# Tuning a minibinder against a universal stress protein

The binder covers a mostly helical surface on a universal stress protein from Oscillatoriales. One part offers exposed leucines flanked by lysines and glutamines, while another is more polar, with arginines, acidic residues and a tyrosine.

Target sequence: MFEKILVAIDLSPVSEIVFEKALSMAKLCQAKLMILHVLSSDEQGSAIVEGITGLSYYEMVELETLKSYQKRWQEYVQKGLETLKIYSQQGIDSGVIAEYSQLSGKPGRQICQAAREWNADLIIMGRRGYSGLSELILGSVSNYALHHADCSVLIVQLPQKTP

The minibinder has 89 residues and meets this surface with two helices.

Starting sequence: SPADEGLSPGEKLERRIKAALMVALLILFDLAQKIWDGLEEILDKMLDKAKKEGNEAAKKATMAGQKAVNKAMEAISAPIEKGLNPLMN

All structures and outcomes here are computed by a model, not measured in an assay. Each candidate is built on and compared with the best design so far, called the reference.

## 1. D48E

Binder Asp48, in helix 1, only grazes target His148. Predicted affinity following D48E is maintained. The longer glutamate rests against His148, but binder Asp37 loses its salt bridge to target Lys106, so the changes may offset each other. The reference stays.

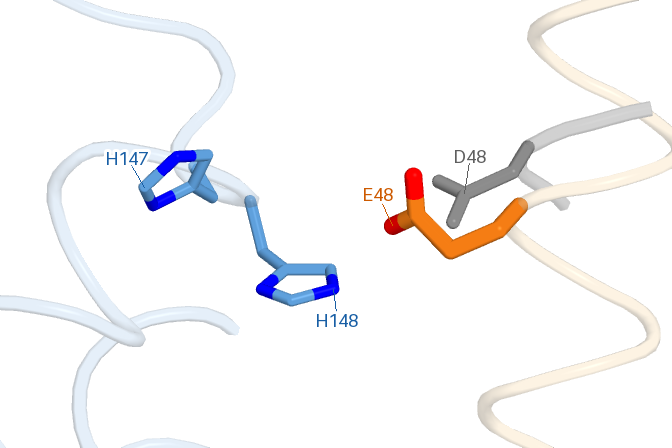
D48E beside target His147 and His148, with the old side chain gray, the new one orange and target residues blue. Throughout, dashed lines are the polar contacts of just the one model drawn; a bond that most other predictions lack is treated as absent in the text.

## 2. N70S

Binder Asn70, in helix 2, hydrogen-bonds to target Gln113. N70S leaves predicted binding essentially unchanged. Serine makes the same bond, which suggests that either small polar side chain can do the job. Asn70 stays.

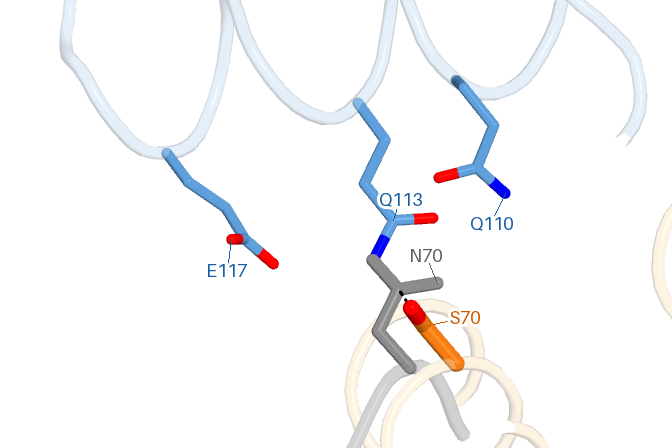
N70S with target Gln110, Gln113 and Glu117.

## 3. E41W

Binder Glu41, in helix 1, brushes target Arg109. Binding-wise, the E41W variant is predicted to be impaired, and it is dropped. The complex cannot be modelled reliably, so there are no contacts to explain the loss.

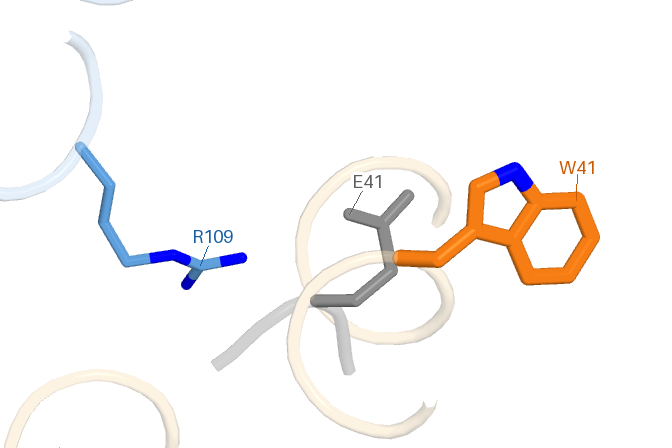
E41W beside target Arg109.

## 4. K49E

Binder Lys49, in helix 1, has no lasting contact with the target. If K49E is introduced, binding is expected to stay about the same. Glu49 also lacks a partner, which probably makes the charge reversal tolerable. Binder Glu40 gains a salt bridge to target Arg109 without evident benefit, and the reference stays.

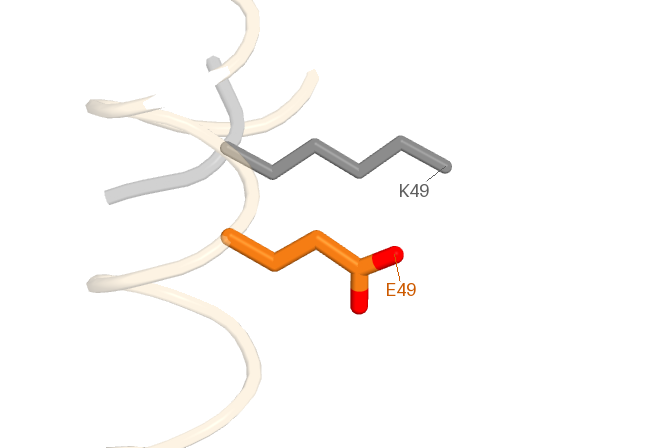
K49E, with no target residue near enough to draw.

## 5. V23L

Binder Val23, in helix 1, sits against target Leu66. V23L behaves in the model as an improved binder and becomes the reference. Leu23 has the same partner, so the likely gain is a closer hydrophobic fit from its longer side chain. Leucine also suits a helix better than valine does.

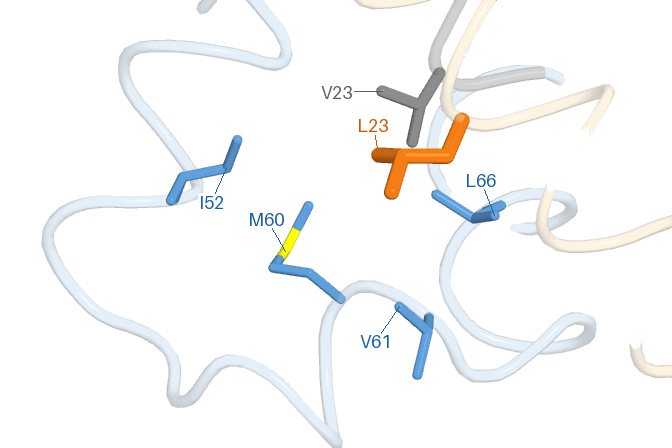
V23L with target Ile52, Met60, Val61 and Leu66.

## 6. L23G

This swap removes the binder leucine that now rests on target Leu66. Predicted affinity following L23G decreases. Glycine hardly reaches Leu66, and a new contact between binder Leu26 and target Ile52 does not compensate. Lost hydrophobic packing and a more flexible helix are both plausible causes. Leu23 stays.

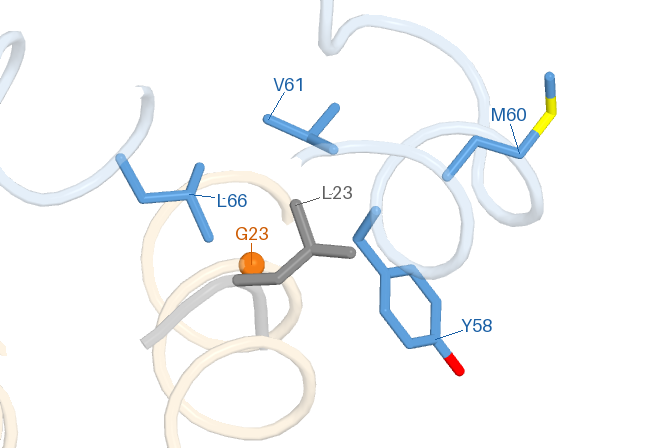
L23G with target Tyr58, Met60, Val61 and Leu66.

## 7. I27M

In the reference, binder Ile27 in helix 1 makes no consistent target contact. I27M leaves computed binding about where it was and is not kept. Methionine finds no partner either, which probably explains the tie. Elsewhere, binder Trp36 meets target Gly105, while binder Ala3 leaves target Glu64.

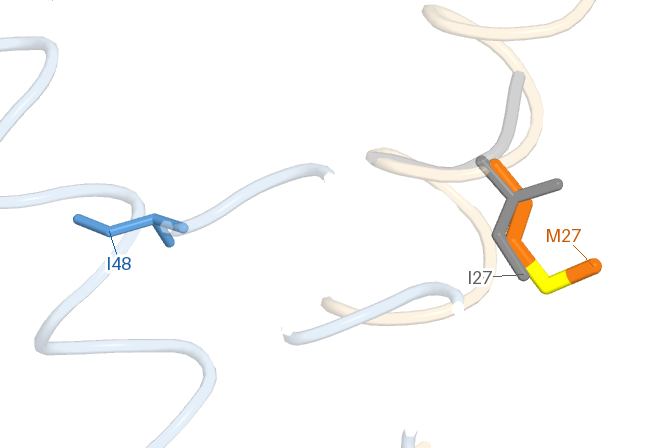
I27M near target Ile48.

## 8. M22F+E40I

In helix 1, binder Met22 lies against target Leu66 and Lys67, and binder Glu40 against target Arg109. In predicted binding, M22F+E40I is severely impaired and is discarded. No dependable pose emerges. A rigid ring may not fit where methionine does, or isoleucine may suit the polar patch poorly, but the effects cannot be separated.

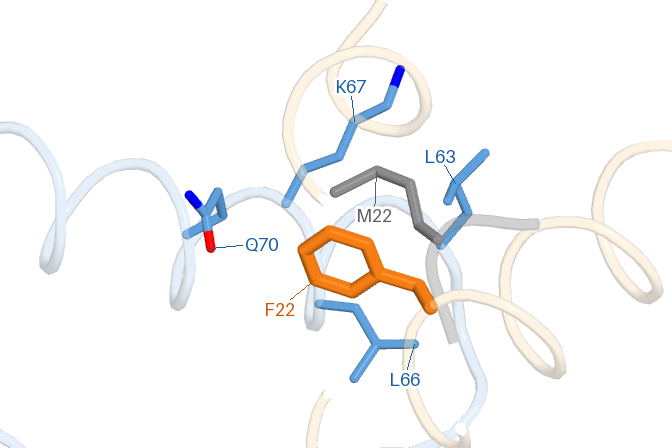
M22F with target Leu63, Leu66, Lys67 and Gln70.

## 9. S1Y+D44Y

Binder Ser1, in the N-terminal loop, hydrogen-bonds to target Glu62. Binder Asp44, in helix 1, nestles against target Arg109 and Tyr144, making a salt bridge and a hydrogen bond respectively. If S1Y+D44Y is introduced, binding is expected to weaken, so the reference stays. The pose is uncertain. Tyrosine cannot replace the aspartate's charge, a plausible cause, though S1Y may contribute.

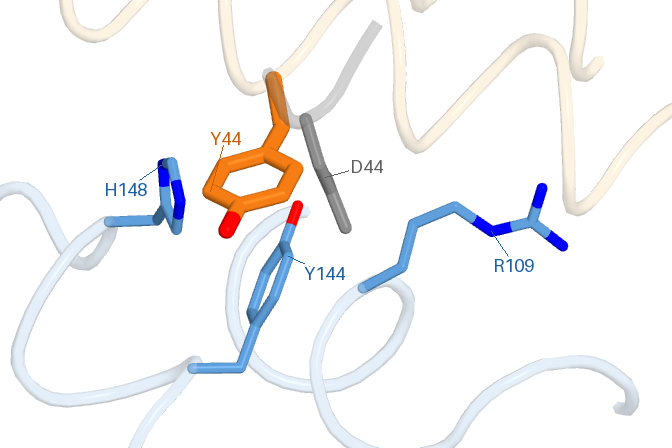
D44Y with target Arg109, Tyr144 and His148.

## 10. K59T+K67E

In helix 2, binder Lys59 skims target Asp150, and binder Lys67 skims target Gln113 and Glu117. K59T+K67E is modelled as a compromised binder and is set aside. Its placement is unresolved, but removing positive charge near two target acids, and adding a negative one, could be unfavorable.

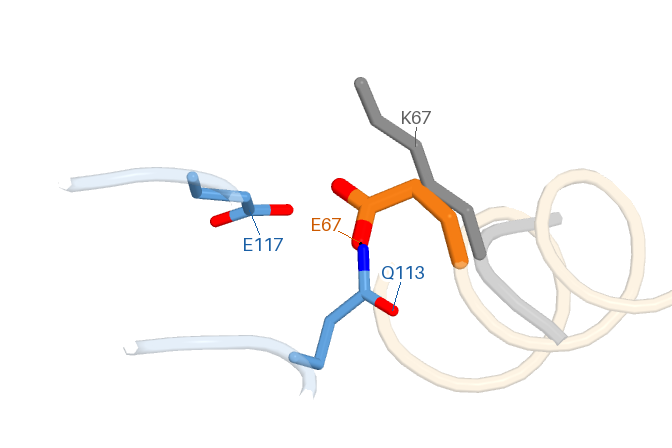
K67E with target Gln113 and Glu117.

## 11. E40N+M73H

Binder Glu40 leans on target Arg109, while binder Met73, in helix 2, has no regular target partner. Predicted affinity following E40N+M73H increases, and both swaps enter the reference.

Asn40 keeps the Arg109 contact and adds a hydrogen bond to target Gln113, while His73 stays unengaged. Binder Ser1 and Ala3 let go of target Glu62 and Glu64. The amide's new bond is a plausible source of the gain, but neither swap is tested alone.

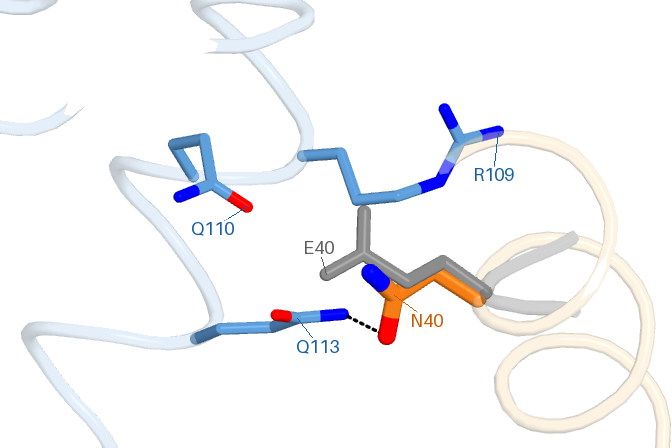
E40N with target Arg109, Gln110 and Gln113, the old binder laid onto the new pose.

## 12. M63E+L84H

In helix 2, binder Met63 rests on target Arg116, and binder Leu84 lightly touches target Gln70. M63E+L84H greatly weakens predicted binding and is rejected. There is no trustworthy structure to inspect. Both swaps make a hydrophobic position polar, which might disturb the interface or the binder's own packing.

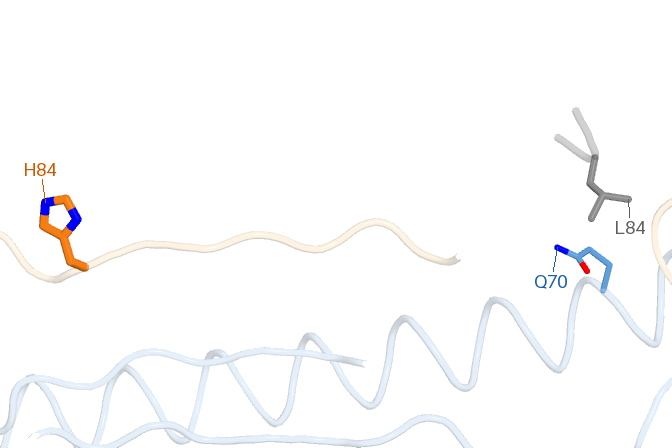
L84H beside target Gln70, the variant laid onto the earlier design's pose.

## 13. D37S+Q66W

Binder Asp37, in helix 1, contacts target Lys106, and binder Gln66, in helix 2, contacts target Gln113. Binding-wise, D37S+Q66W is computed to be impaired, so neither swap is kept. Ser37 scarcely reaches Lys106. Trp66 still lies against Gln113, but binder Asn70 loses its hydrogen bond there. The missing acid or crowding by the indole could be responsible.

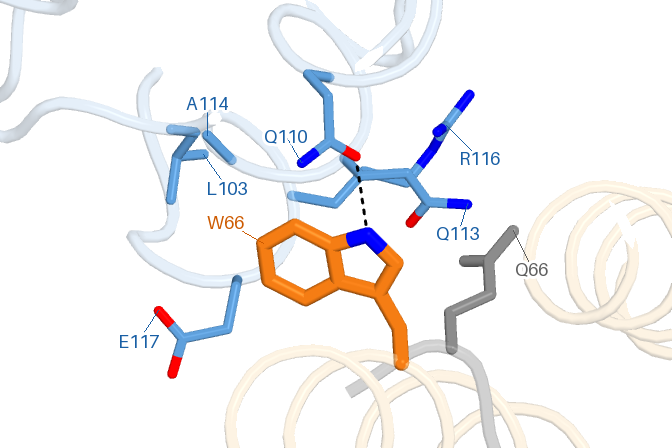
Q66W with target Leu103, Gln110, Gln113, Ala114, Arg116 and Glu117.

## 14. F29R

Binder Phe29, in helix 1, has no persistent target contact. If F29R is introduced, binding is predicted to improve, making this the new reference.

Arg29 hydrogen-bonds to target Gln70 and lies against target Trp73. Arginine probably fits because it combines reach with a flat, charged tip that donates hydrogen bonds and favors aromatic rings. Meanwhile, binder Glu41 gains contact with target Arg109, and binder Met63 loses contact with target Arg116.

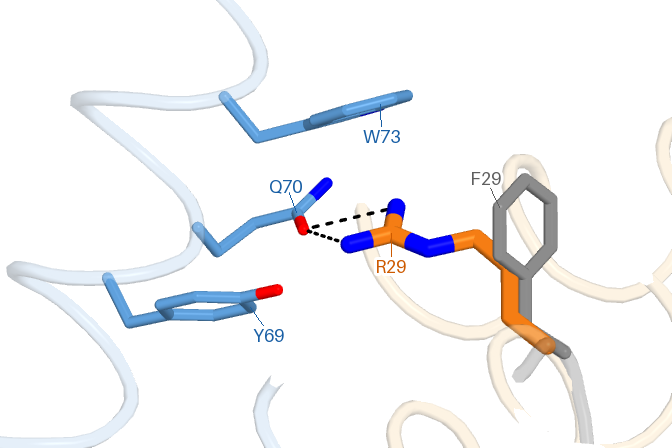
F29R with target Tyr69, Gln70 and Trp73.

## 15. D30P

Binder Asp30, in helix 1, touches target Val49 and hydrogen-bonds to its backbone. D30P behaves in the model as a compromised binder and is dropped. Pro30 touches target Gly45 instead, without that bond, and probably distorts the helix. Other contacts shift too: binder Asp44 loses a salt bridge to target Arg116 and binder Glu41 leaves target Arg109, while binder Met63 and Asn40 pick up those respective partners.

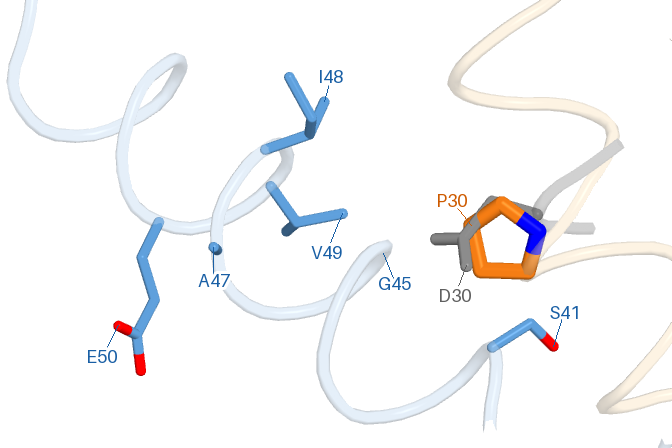
D30P with target Ser41, Gly45, Ala47, Ile48, Val49 and Glu50.

## 16. W36Q+N70R

Binder Trp36, in helix 1, has no stable target partner, and binder Asn70 hydrogen-bonds to target Gln113. Predicted affinity following W36Q+N70R increases, and both swaps are carried forward.

Gln36 hydrogen-bonds to the backbone of target Ser104. Arg70 lies against target Leu103 and forms a salt bridge with target Glu117, using reach and charge that asparagine and serine lack. These gains appear to outweigh the hydrogen bonds to Gln113 lost from binder positions 40 and 70, though each swap's share is unknown.

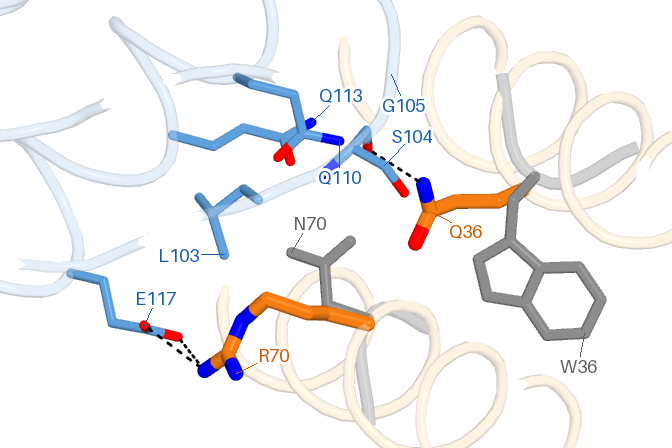
W36Q+N70R with target Leu103, Ser104, Gly105, Gln110, Gln113 and Glu117.

## 17. S1A+M22R

Binder Ser1 now only grazes target Glu62, while binder Met22 still lies against target Leu66 and Lys67. S1A+M22R sharply weakens predicted binding, and the reference stays. No reliable pose results. A positive charge between a leucine and a lysine is a plausible problem, although S1A cannot be excluded.

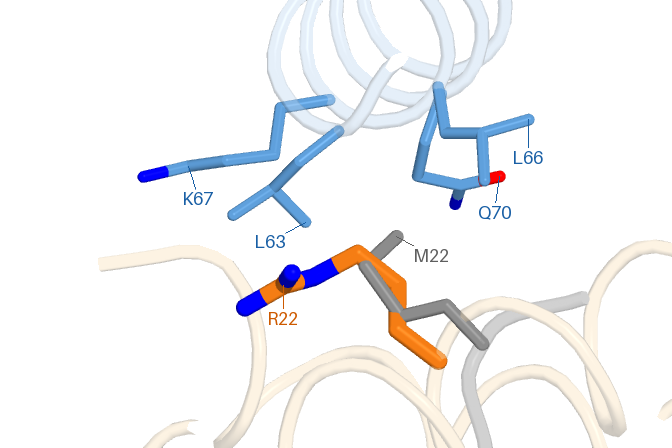
M22R with target Leu63, Leu66, Lys67 and Gln70.

## What this target wants from a binder

The best design is candidate 16, carrying V23L+F29R+W36Q+E40N+N70R+M73H. Its interface is confidently modelled, and its predicted binding is far better than that of the start.

Final sequence: SPADEGLSPGEKLERRIKAALMLALLILRDLAQKIQDGLNEILDKMLDKAKKEGNEAAKKATMAGQKAVRKAHEAISAPIEKGLNPLMN

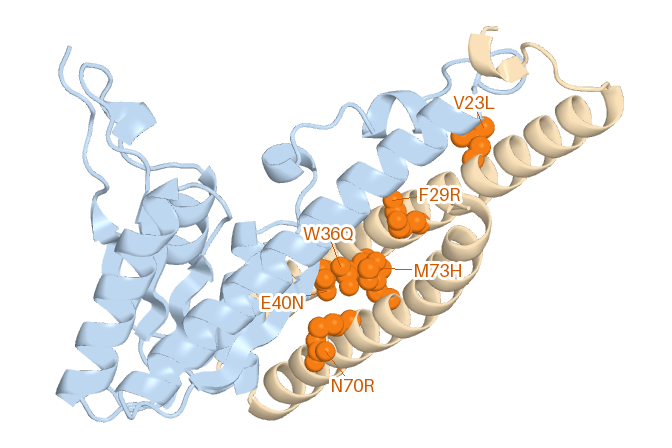
The final complex, with the target pale blue, the binder pale orange and side chains that differ from the start as orange spheres.

Over target Leu63 and Leu66, the predictions favor nonpolar packing from binder Ala19, Met22, Leu23 and Leu26, with leucine preferred to valine or glycine at 23. Nearby, they favor binder Arg29 reaching target Gln70 and Trp73. Binder Glu81, Leu84, Asn85 and Met88 cover more of that same target helix.

On the polar patch, the favored design pairs binder Asp44 with target Arg109, Arg116 and Tyr144, and binder Arg70 with target Glu117. It also places amides at binder positions 36 and 40, facing target Ser104 and Arg109. The evidence for these choices comes from paired swaps, so it is less specific.

The predictions argue against proline at binder position 30 and tryptophan at 41. With the same caution about pairs, they discourage an aromatic or charged residue at 22, losing the acids at 37 and 44 or the lysines at 59 and 67, extra bulk at 66, and polar replacements at 63 and 84.